# Side-chain chemistry at the interface with a YdeI/OmpD-associated protein

A surface that mixes charged, polar and aromatic groups asks a binder to cover nonpolar atoms while replacing the water it strips from polar ones. One such surface belongs to a YdeI/OmpD-associated family protein from *Phenylobacterium* sp., approached here with a helical minibinder of 73 residues. All structures and binding effects below are computed, not measured.

Target sequence: MDTLFFPTPADFRRWLAEHHTSQTELSVGFWKVGSGKPSMTWPQSVDQALAHGWIDGVRHRIDEEAYRIRFTPRKASGIWSQVNLKRYVELDALGLIAPAGRAAYQAGKARSRQYSYEKPAEVFTAAELAQFQANAKAWAGF

Starting binder: MSLAELTSAEAFKELFEEYMREQGDEDPEEQAEFYGAKFPDILENPNLSPGERFMLFMRNYLRLQAEEEEAEQ

In silico complex, binder last:
Amino acid sequence: MDTLFFPTPADFRRWLAEHHTSQTELSVGFWKVGSGKPSMTWPQSVDQALAHGWIDGVRHRIDEEAYRIRFTPRKASGIWSQVNLKRYVELDALGLIAPAGRAAYQAGKARSRQYSYEKPAEVFTAAELAQFQANAKAWAGF
Amino acid sequence: MSLAELTSAEAFKELFEEYMREQGDEDPEEQAEFYGAKFPDILENPNLSPGERFMLFMRNYLRLQAEEEEAEQ
Repeated sequence: MDTLFFPTPADFRRWLAEHHTSQTELSVGFWKVGSGKPSMTWPQSVDQALAHGWIDGVRHRIDEEAYRIRFTPRKASGIWSQVNLKRYVELDALGLIAPAGRAAYQAGKARSRQYSYEKPAEVFTAAELAQFQANAKAWAGF
Repeated sequence: MSLAELTSAEAFKELFEEYMREQGDEDPEEQAEFYGAKFPDILENPNLSPGERFMLFMRNYLRLQAEEEEAEQ
């Protein structure tokens, strides 16, 4: 998967507007401040993704000057943070939400009411627990 | 850092940074900053105990890692 760098958020918005329904993922590159190269920032990329019903994922190091994040369409079953719900509303008030972003928000809003962080923590799956326990020594005070 | 010391997002980010370092990550501080900013609802939720914050944060992080690994196959 090729990594694309966007000098401005408008460049990423243009890509999303053209490709968000036909593509299932994109590796987005980011130049760090110390690189001296123009780059969309991660917060700017989140705004563009929200506007088109996409979401950022895992951050991967490229080198000392750059990193990449995989972006994908939001799944209907996906959970929205309160920060993202609030940011969506702000973007919508500015007229910046595309139809796919609105559809994703409506689905996510309905599910977030059913899935509250005020409830007790759910039990890890066996796979999650094994991964956590394998690294638990760093968390001995826990 | 003990669980009782997880009273702020900054303290939690330091603990997660140690976790990333133990995993062999080349940029543990940058990873802690990134994921701390990605899941702020959990770290700043006054209705969660420090242990609940840790469990939910790690669950979200591990879920994201599992999704990435599945997509790479």

Each variant is built on, and compared with, the best design so far, called the template. Changes always refer to binder residues.

## The binder's helices and connecting loop

The first variant is K13->I + M20->L + Q31->N. Binder K13 and M20, in helix 1, have no lasting contact with the target, while Q31, in helix 2, grazes target R59. If tested, this variant should come out ahead of the starting design, and it becomes the template. I13 and L20 still make no steady contact, but N31 hydrogen-bonds to target R59, and binder D27 shifts a salt bridge from target K32 to R59. The shorter amide may suit that arginine better, although no change can be credited alone.

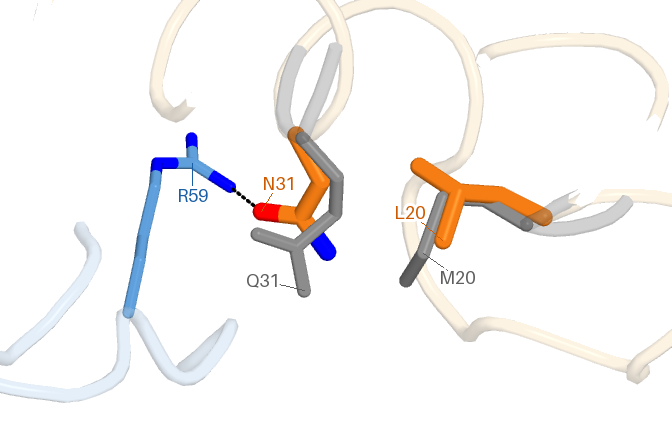
Q31->N and M20->L with target R59, showing old side chains in gray, new ones in orange and target residues in blue. Here and below, any dashes link polar atoms that lie close in one sampled model; the text follows the consensus of the predictions, so the two can differ.

E52->D shortens a helix 3 acid that only brushes target P120. The variant is predicted to preserve affinity and is not kept. D52 packs against P120, and binder R63 gains a salt bridge to target E128, so added contacts need not bring a computed gain.

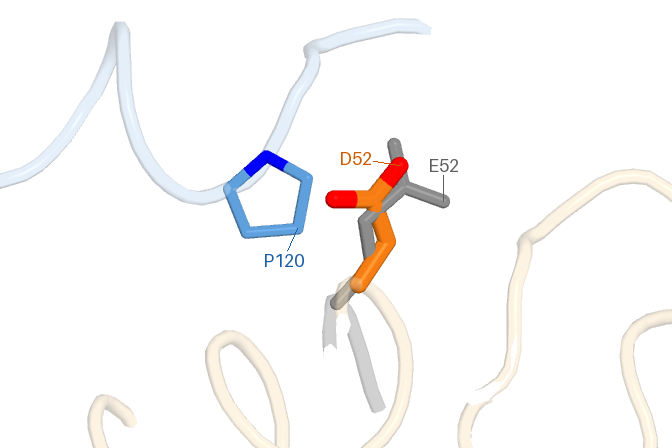
E52->D beside target P120.

E26->D shortens a loop residue that lies against target R61 and hydrogen-bonds to its backbone. With this change, predicted affinity stays about where it was, as does the template. D26 keeps the same interactions, suggesting that either length of acid fits.

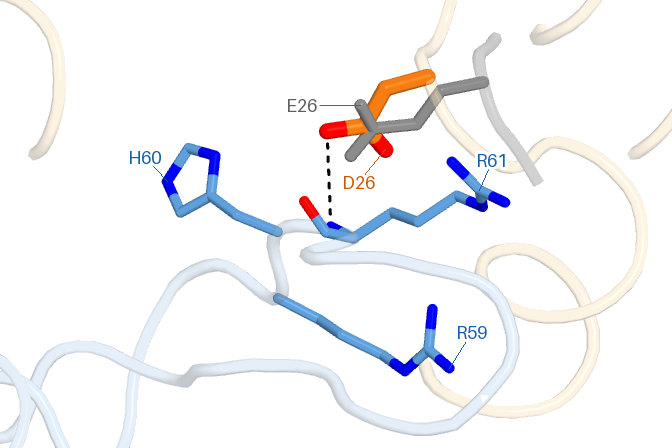
E26->D with target R59, H60 and R61.

## Helix 2 and the target's strands

In Y19->E + E30->Q + K38->R, the outgoing Y19 rests on target N135, and E30 forms salt bridges with target K32 and R59. Binder K38 packs on target W42 and pairs with D56 through a salt bridge and a backbone hydrogen bond. In the model, the combination seems to hurt binding and is dropped. The pose shifts, E19 meets target W139, and Q30 barely reaches R59, while R38 holds D56 but loses W42. Lost charge pairing or poorer packing could be responsible.

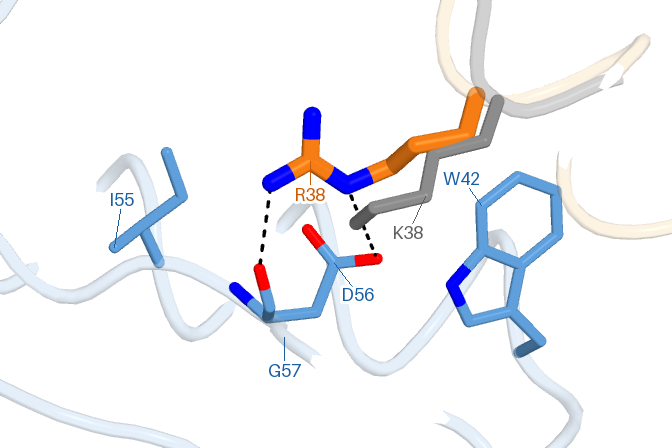
K38->R with target W42, I55, D56 and G57.

K38->V, on its own, puts a short, branched hydrocarbon in place of the lysine that spans target W42 and D56. The predicted effect is strongly unfavorable, and the lysine stays. No reliable pose emerges, plausibly because valine has neither the reach nor the charge to engage D56.

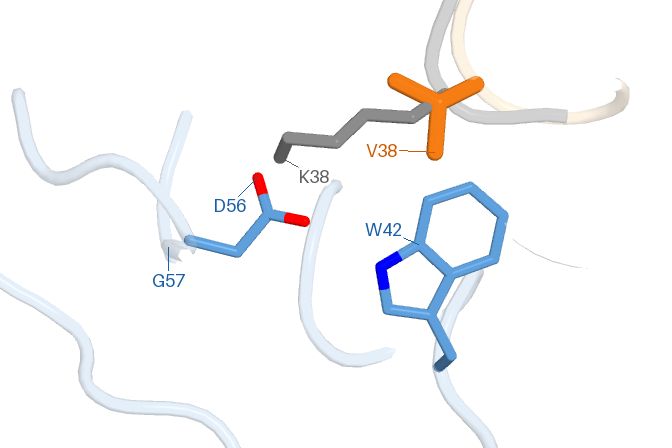
K38->V with target W42, D56 and G57.

E26->L + K38->D + Q65->I replaces the acid on target R61, the lysine on target D56 and a helix 3 glutamine that skims target V58. Its predicted affinity trails the template's by a wide margin, so it is discarded. The model cannot place this binder with confidence. Repulsion between D38 and target D56 is a reasonable suspect, though the other changes may contribute.

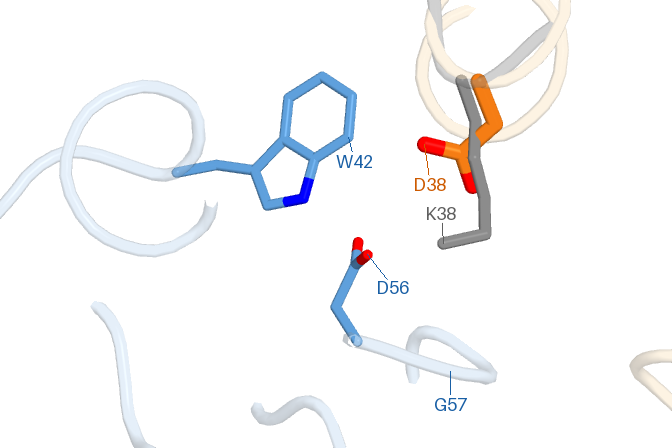
K38->D, laid onto the earlier design's pose, with target W42, D56 and G57.

E30->K reverses the charge that pairs with target K32 and R59. In a test, it would be expected to fall behind the template, which is retained. K30 loses the salt bridges and hardly touches R59. Together with the earlier Q30 variant, this suggests that the basic patch favors a negative partner.

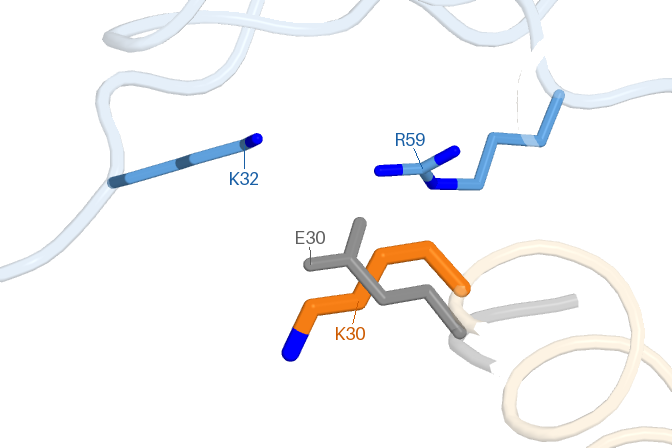
E30->K facing target K32 and R59.

P40->S removes a helix 2 proline that packs against target V83. The variant is predicted to enhance affinity and becomes the new template. S40 barely meets V83, while binder L15 comes to rest on target A138. These contacts do not clearly explain the gain. Proline lacks the backbone NH used in helical hydrogen bonding, so replacing it may let the helix settle better.

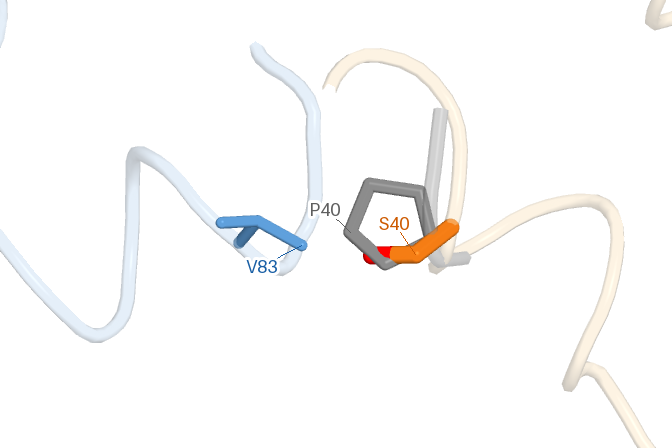
P40->S beside target V83.

## The loop and the aromatic contacts

E26->D is now made in the serine-containing template, where E26 still lies on target R61 and bonds to its backbone. Computed affinity is essentially unchanged, and the glutamate remains. D26 reproduces those contacts, and minor rearrangements along helix 3 have no evident net effect.

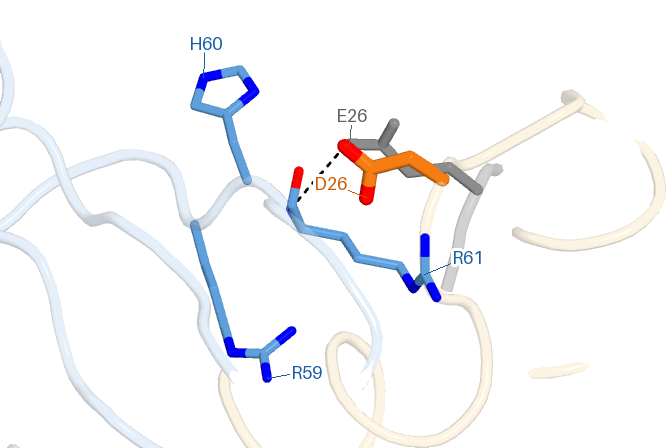
E26->D in the S40 template, with target R59, H60 and R61.

E14->A + E26->D + F54->Y combines that same loop change with the removal of a helix 1 acid lacking steady target contact and a hydroxyl added to the ring that packs on target W139. The set seems not to matter for modelled binding and is left aside. A14 stays clear of the target, D26 holds R61, and Y54 only grazes W139. Close packing at position 54 may be dispensable, unless the other changes compensate.

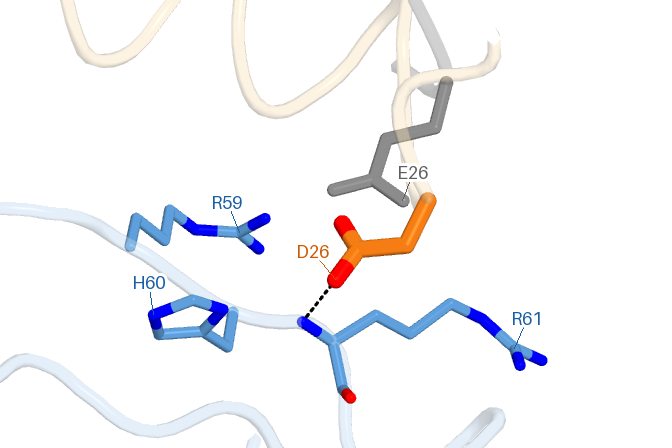
E26->D, from the combined variant, with target R59, H60 and R61.

K38->L offers a larger hydrocarbon than valine at the position touching target W42 and D56. The prediction is heavily unfavorable, and the template stands. L38 barely reaches either residue, and the salt bridge and backbone hydrogen bond disappear. Nonpolar bulk apparently cannot replace a long chain ending in a positive charge.

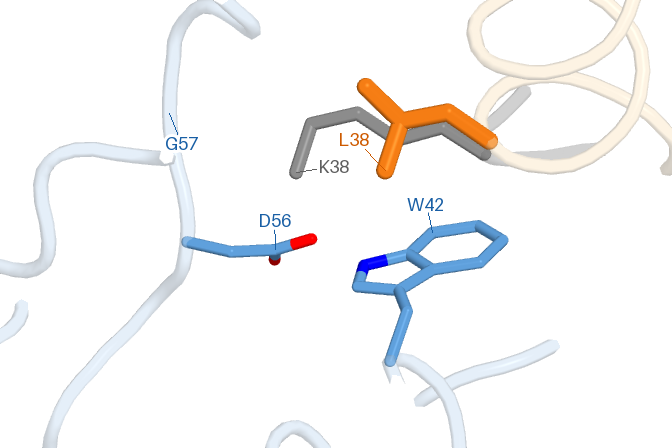
K38->L with target W42, D56 and G57.

## Helix 3 and the polar flanks

S40->R + L62->F + A66->L enlarges a serine that skims target V83, a leucine packed on target Q131 and F132, and an alanine with no steady contact. The predicted affinity roughly equals the template's, so none is adopted. R40 finds no lasting partner, F62 keeps the leucine's partners, and L66 brushes target E128 and Q131. These positions seem to accommodate extra bulk without profiting from it.

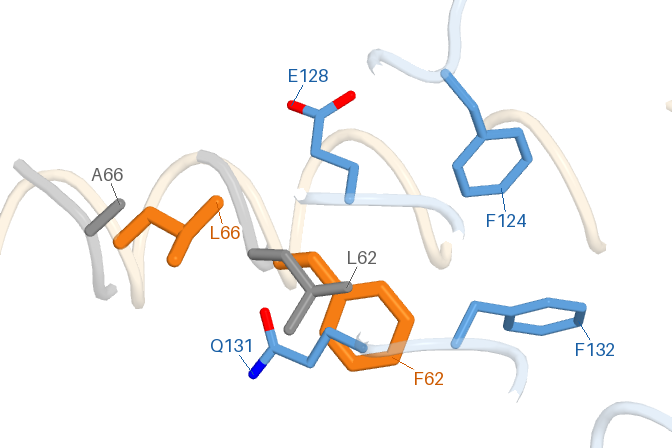
L62->F and A66->L with target F124, E128, Q131 and F132.

E26->D + D27->E + E30->D alters the length of each acid while keeping its charge. In the template, E26 engages target R61, D27 pairs with target R59 and lies on R61, and E30 bridges to target K32 and R59. If tested, the variant should finish about level with the template, which is unchanged. D26 loses the backbone hydrogen bond, E27 pairs with K32, R59 and R61, and D30 keeps its salt bridges. Charge appears to matter more than exact reach here.

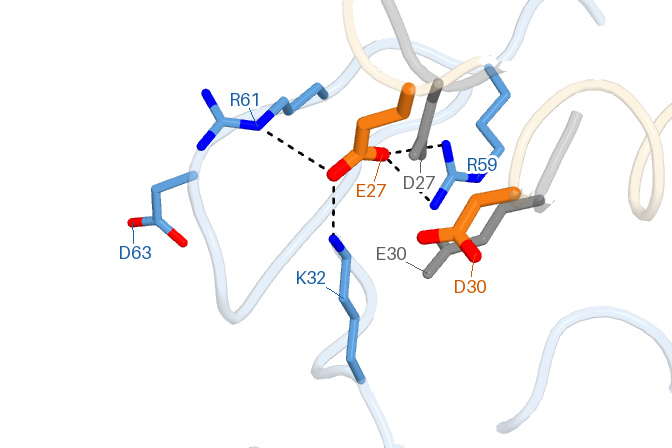
D27->E and E30->D with target K32, R59, R61 and D63.

D41->R replaces a helix 2 acid that nestles against target S81, Q82 and V83 and hydrogen-bonds to the Q82 backbone. The variant is predicted to lower affinity and is not retained. Of those contacts, R41 keeps only V83. A carboxylate can accept a hydrogen bond from a backbone NH near the start of a helix, a role that arginine probably cannot fill.

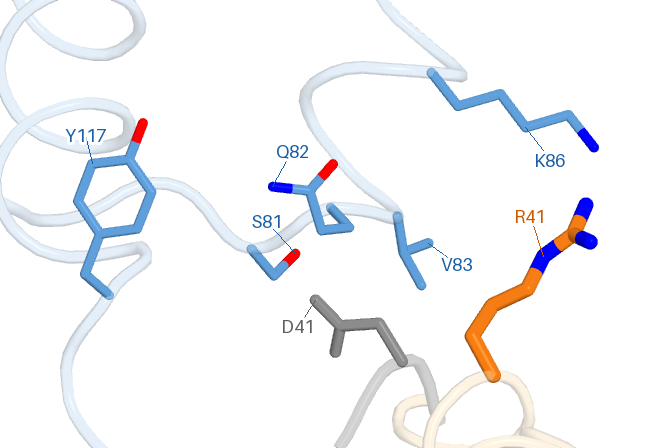
D41->R with target S81, Q82, V83, K86 and Y117.

N31->P + K38->M + E67->K changes the amide bonded to target R59, the lysine on target W42 and D56, and a helix 3 acid that brushes target R70 and K75. With these changes, predicted affinity falls steeply, and the variant is discarded. No dependable pose is found. Methionine approximates lysine's shape without its charge, but proline could also distort helix 2, and K67 might repel its basic neighbors on the target.

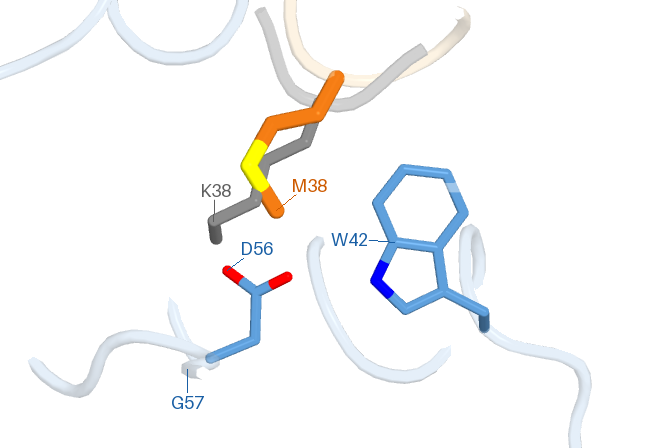
K38->M with target W42, D56 and G57.

## Aromatic rings in helices 1 and 2

Y19->F removes the hydroxyl from the helix 1 ring resting on target N135. This seems to make little difference to predicted binding, and tyrosine stays. F19 has no steady target contact, which suggests that the N135 contact contributes little.

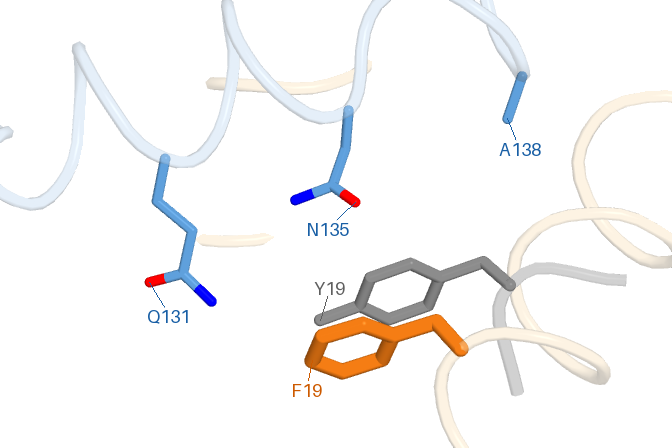
Y19->F with target Q131, N135 and A138.

E26->F + Y35->F + Q65->W replaces the acid on target R61, a tyrosine hydrogen-bonded to the target R59 backbone, and the glutamine packed on target V58. The computed effect is sharply unfavorable, and the template is kept. The pose shifts, with F26 lying on target K32, R59 and Y67, W65 on V58 and H60, and F35 barely touching R59. Binder K38 also leaves target W42. The new packing probably fails to repay the lost backbone hydrogen bonds, though the changes cannot be separated.

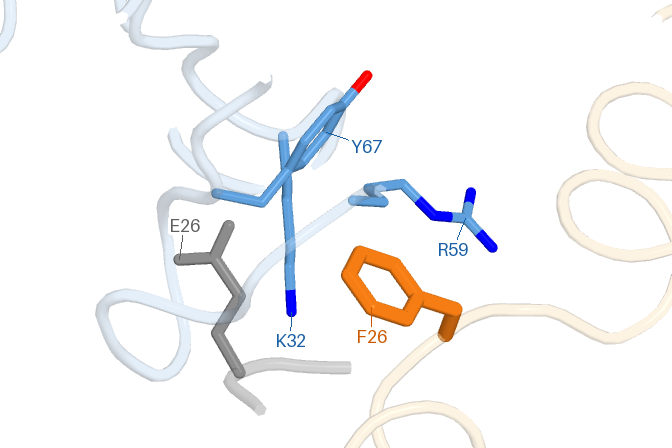
E26->F with target K32, R59 and Y67, the old binder laid onto the new pose.

F34->Y adds a hydroxyl to the helix 2 ring packed against target W42, R59 and I69. Its predicted affinity about matches the template's, and it is not adopted. Y34 keeps that packing and hydrogen-bonds to target D56 and the G57 backbone. The new bonds may merely offset the cost of taking the hydroxyl out of water.

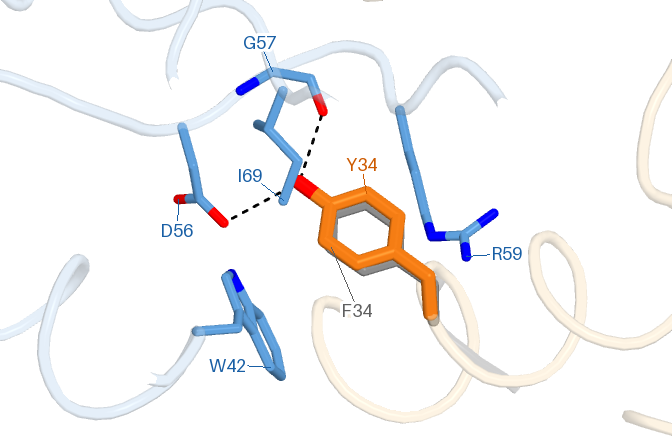
F34->Y with target W42, D56, G57, R59 and I69.

## What the target asks of a binder

The best design carries K13->I + M20->L + Q31->N + P40->S. It has a confidently modelled interface and is predicted to bind far better than the starting design.

Final binder: MSLAELTSAEAFIELFEEYLREQGDEDPEENAEFYGAKFSDILENPNLSPGERFMLFMRNYLRLQAEEEEAEQ

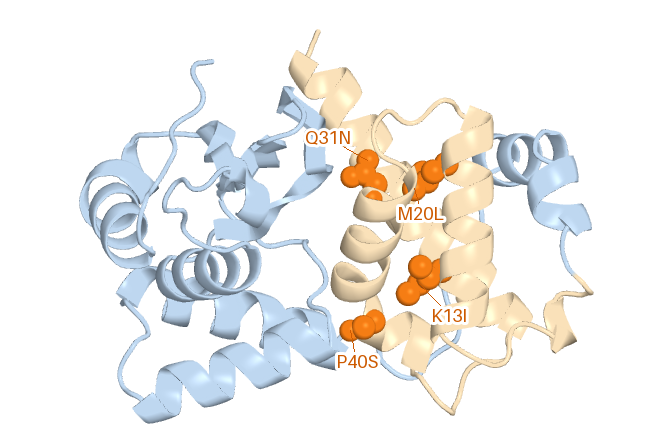
The final complex, with the target in pale blue, the binder in pale orange and side chains that differ from the start as orange spheres.

The predictions most clearly favor lysine at binder position 38, lying on target W42 and pairing with D56. They also favor an acid at 30, facing target K32 and R59, and aspartate at 41, against target S81 to V83. Acids of either length are tolerated at 26 and 27, beside target R61. Serine is preferred to proline at 40, and asparagine at 31 is supported only as part of a combination.

Position 34 accepts phenylalanine or tyrosine against target W42, R59 and I69. Binder M55, M58 and L62 supply nonpolar packing around target F132, Y35 bonds to the target R59 backbone, and E68 engages target H60 and R70, although none of these binder residues is varied alone.

The predictions argue against nonpolar residues at 38, positive charge at 30 or 41 and, less certainly, trading the polar groups at 26 and 35 for hydrophobic ones. They favor preserving matched charges and backbone hydrogen bonds over simply adding contacts.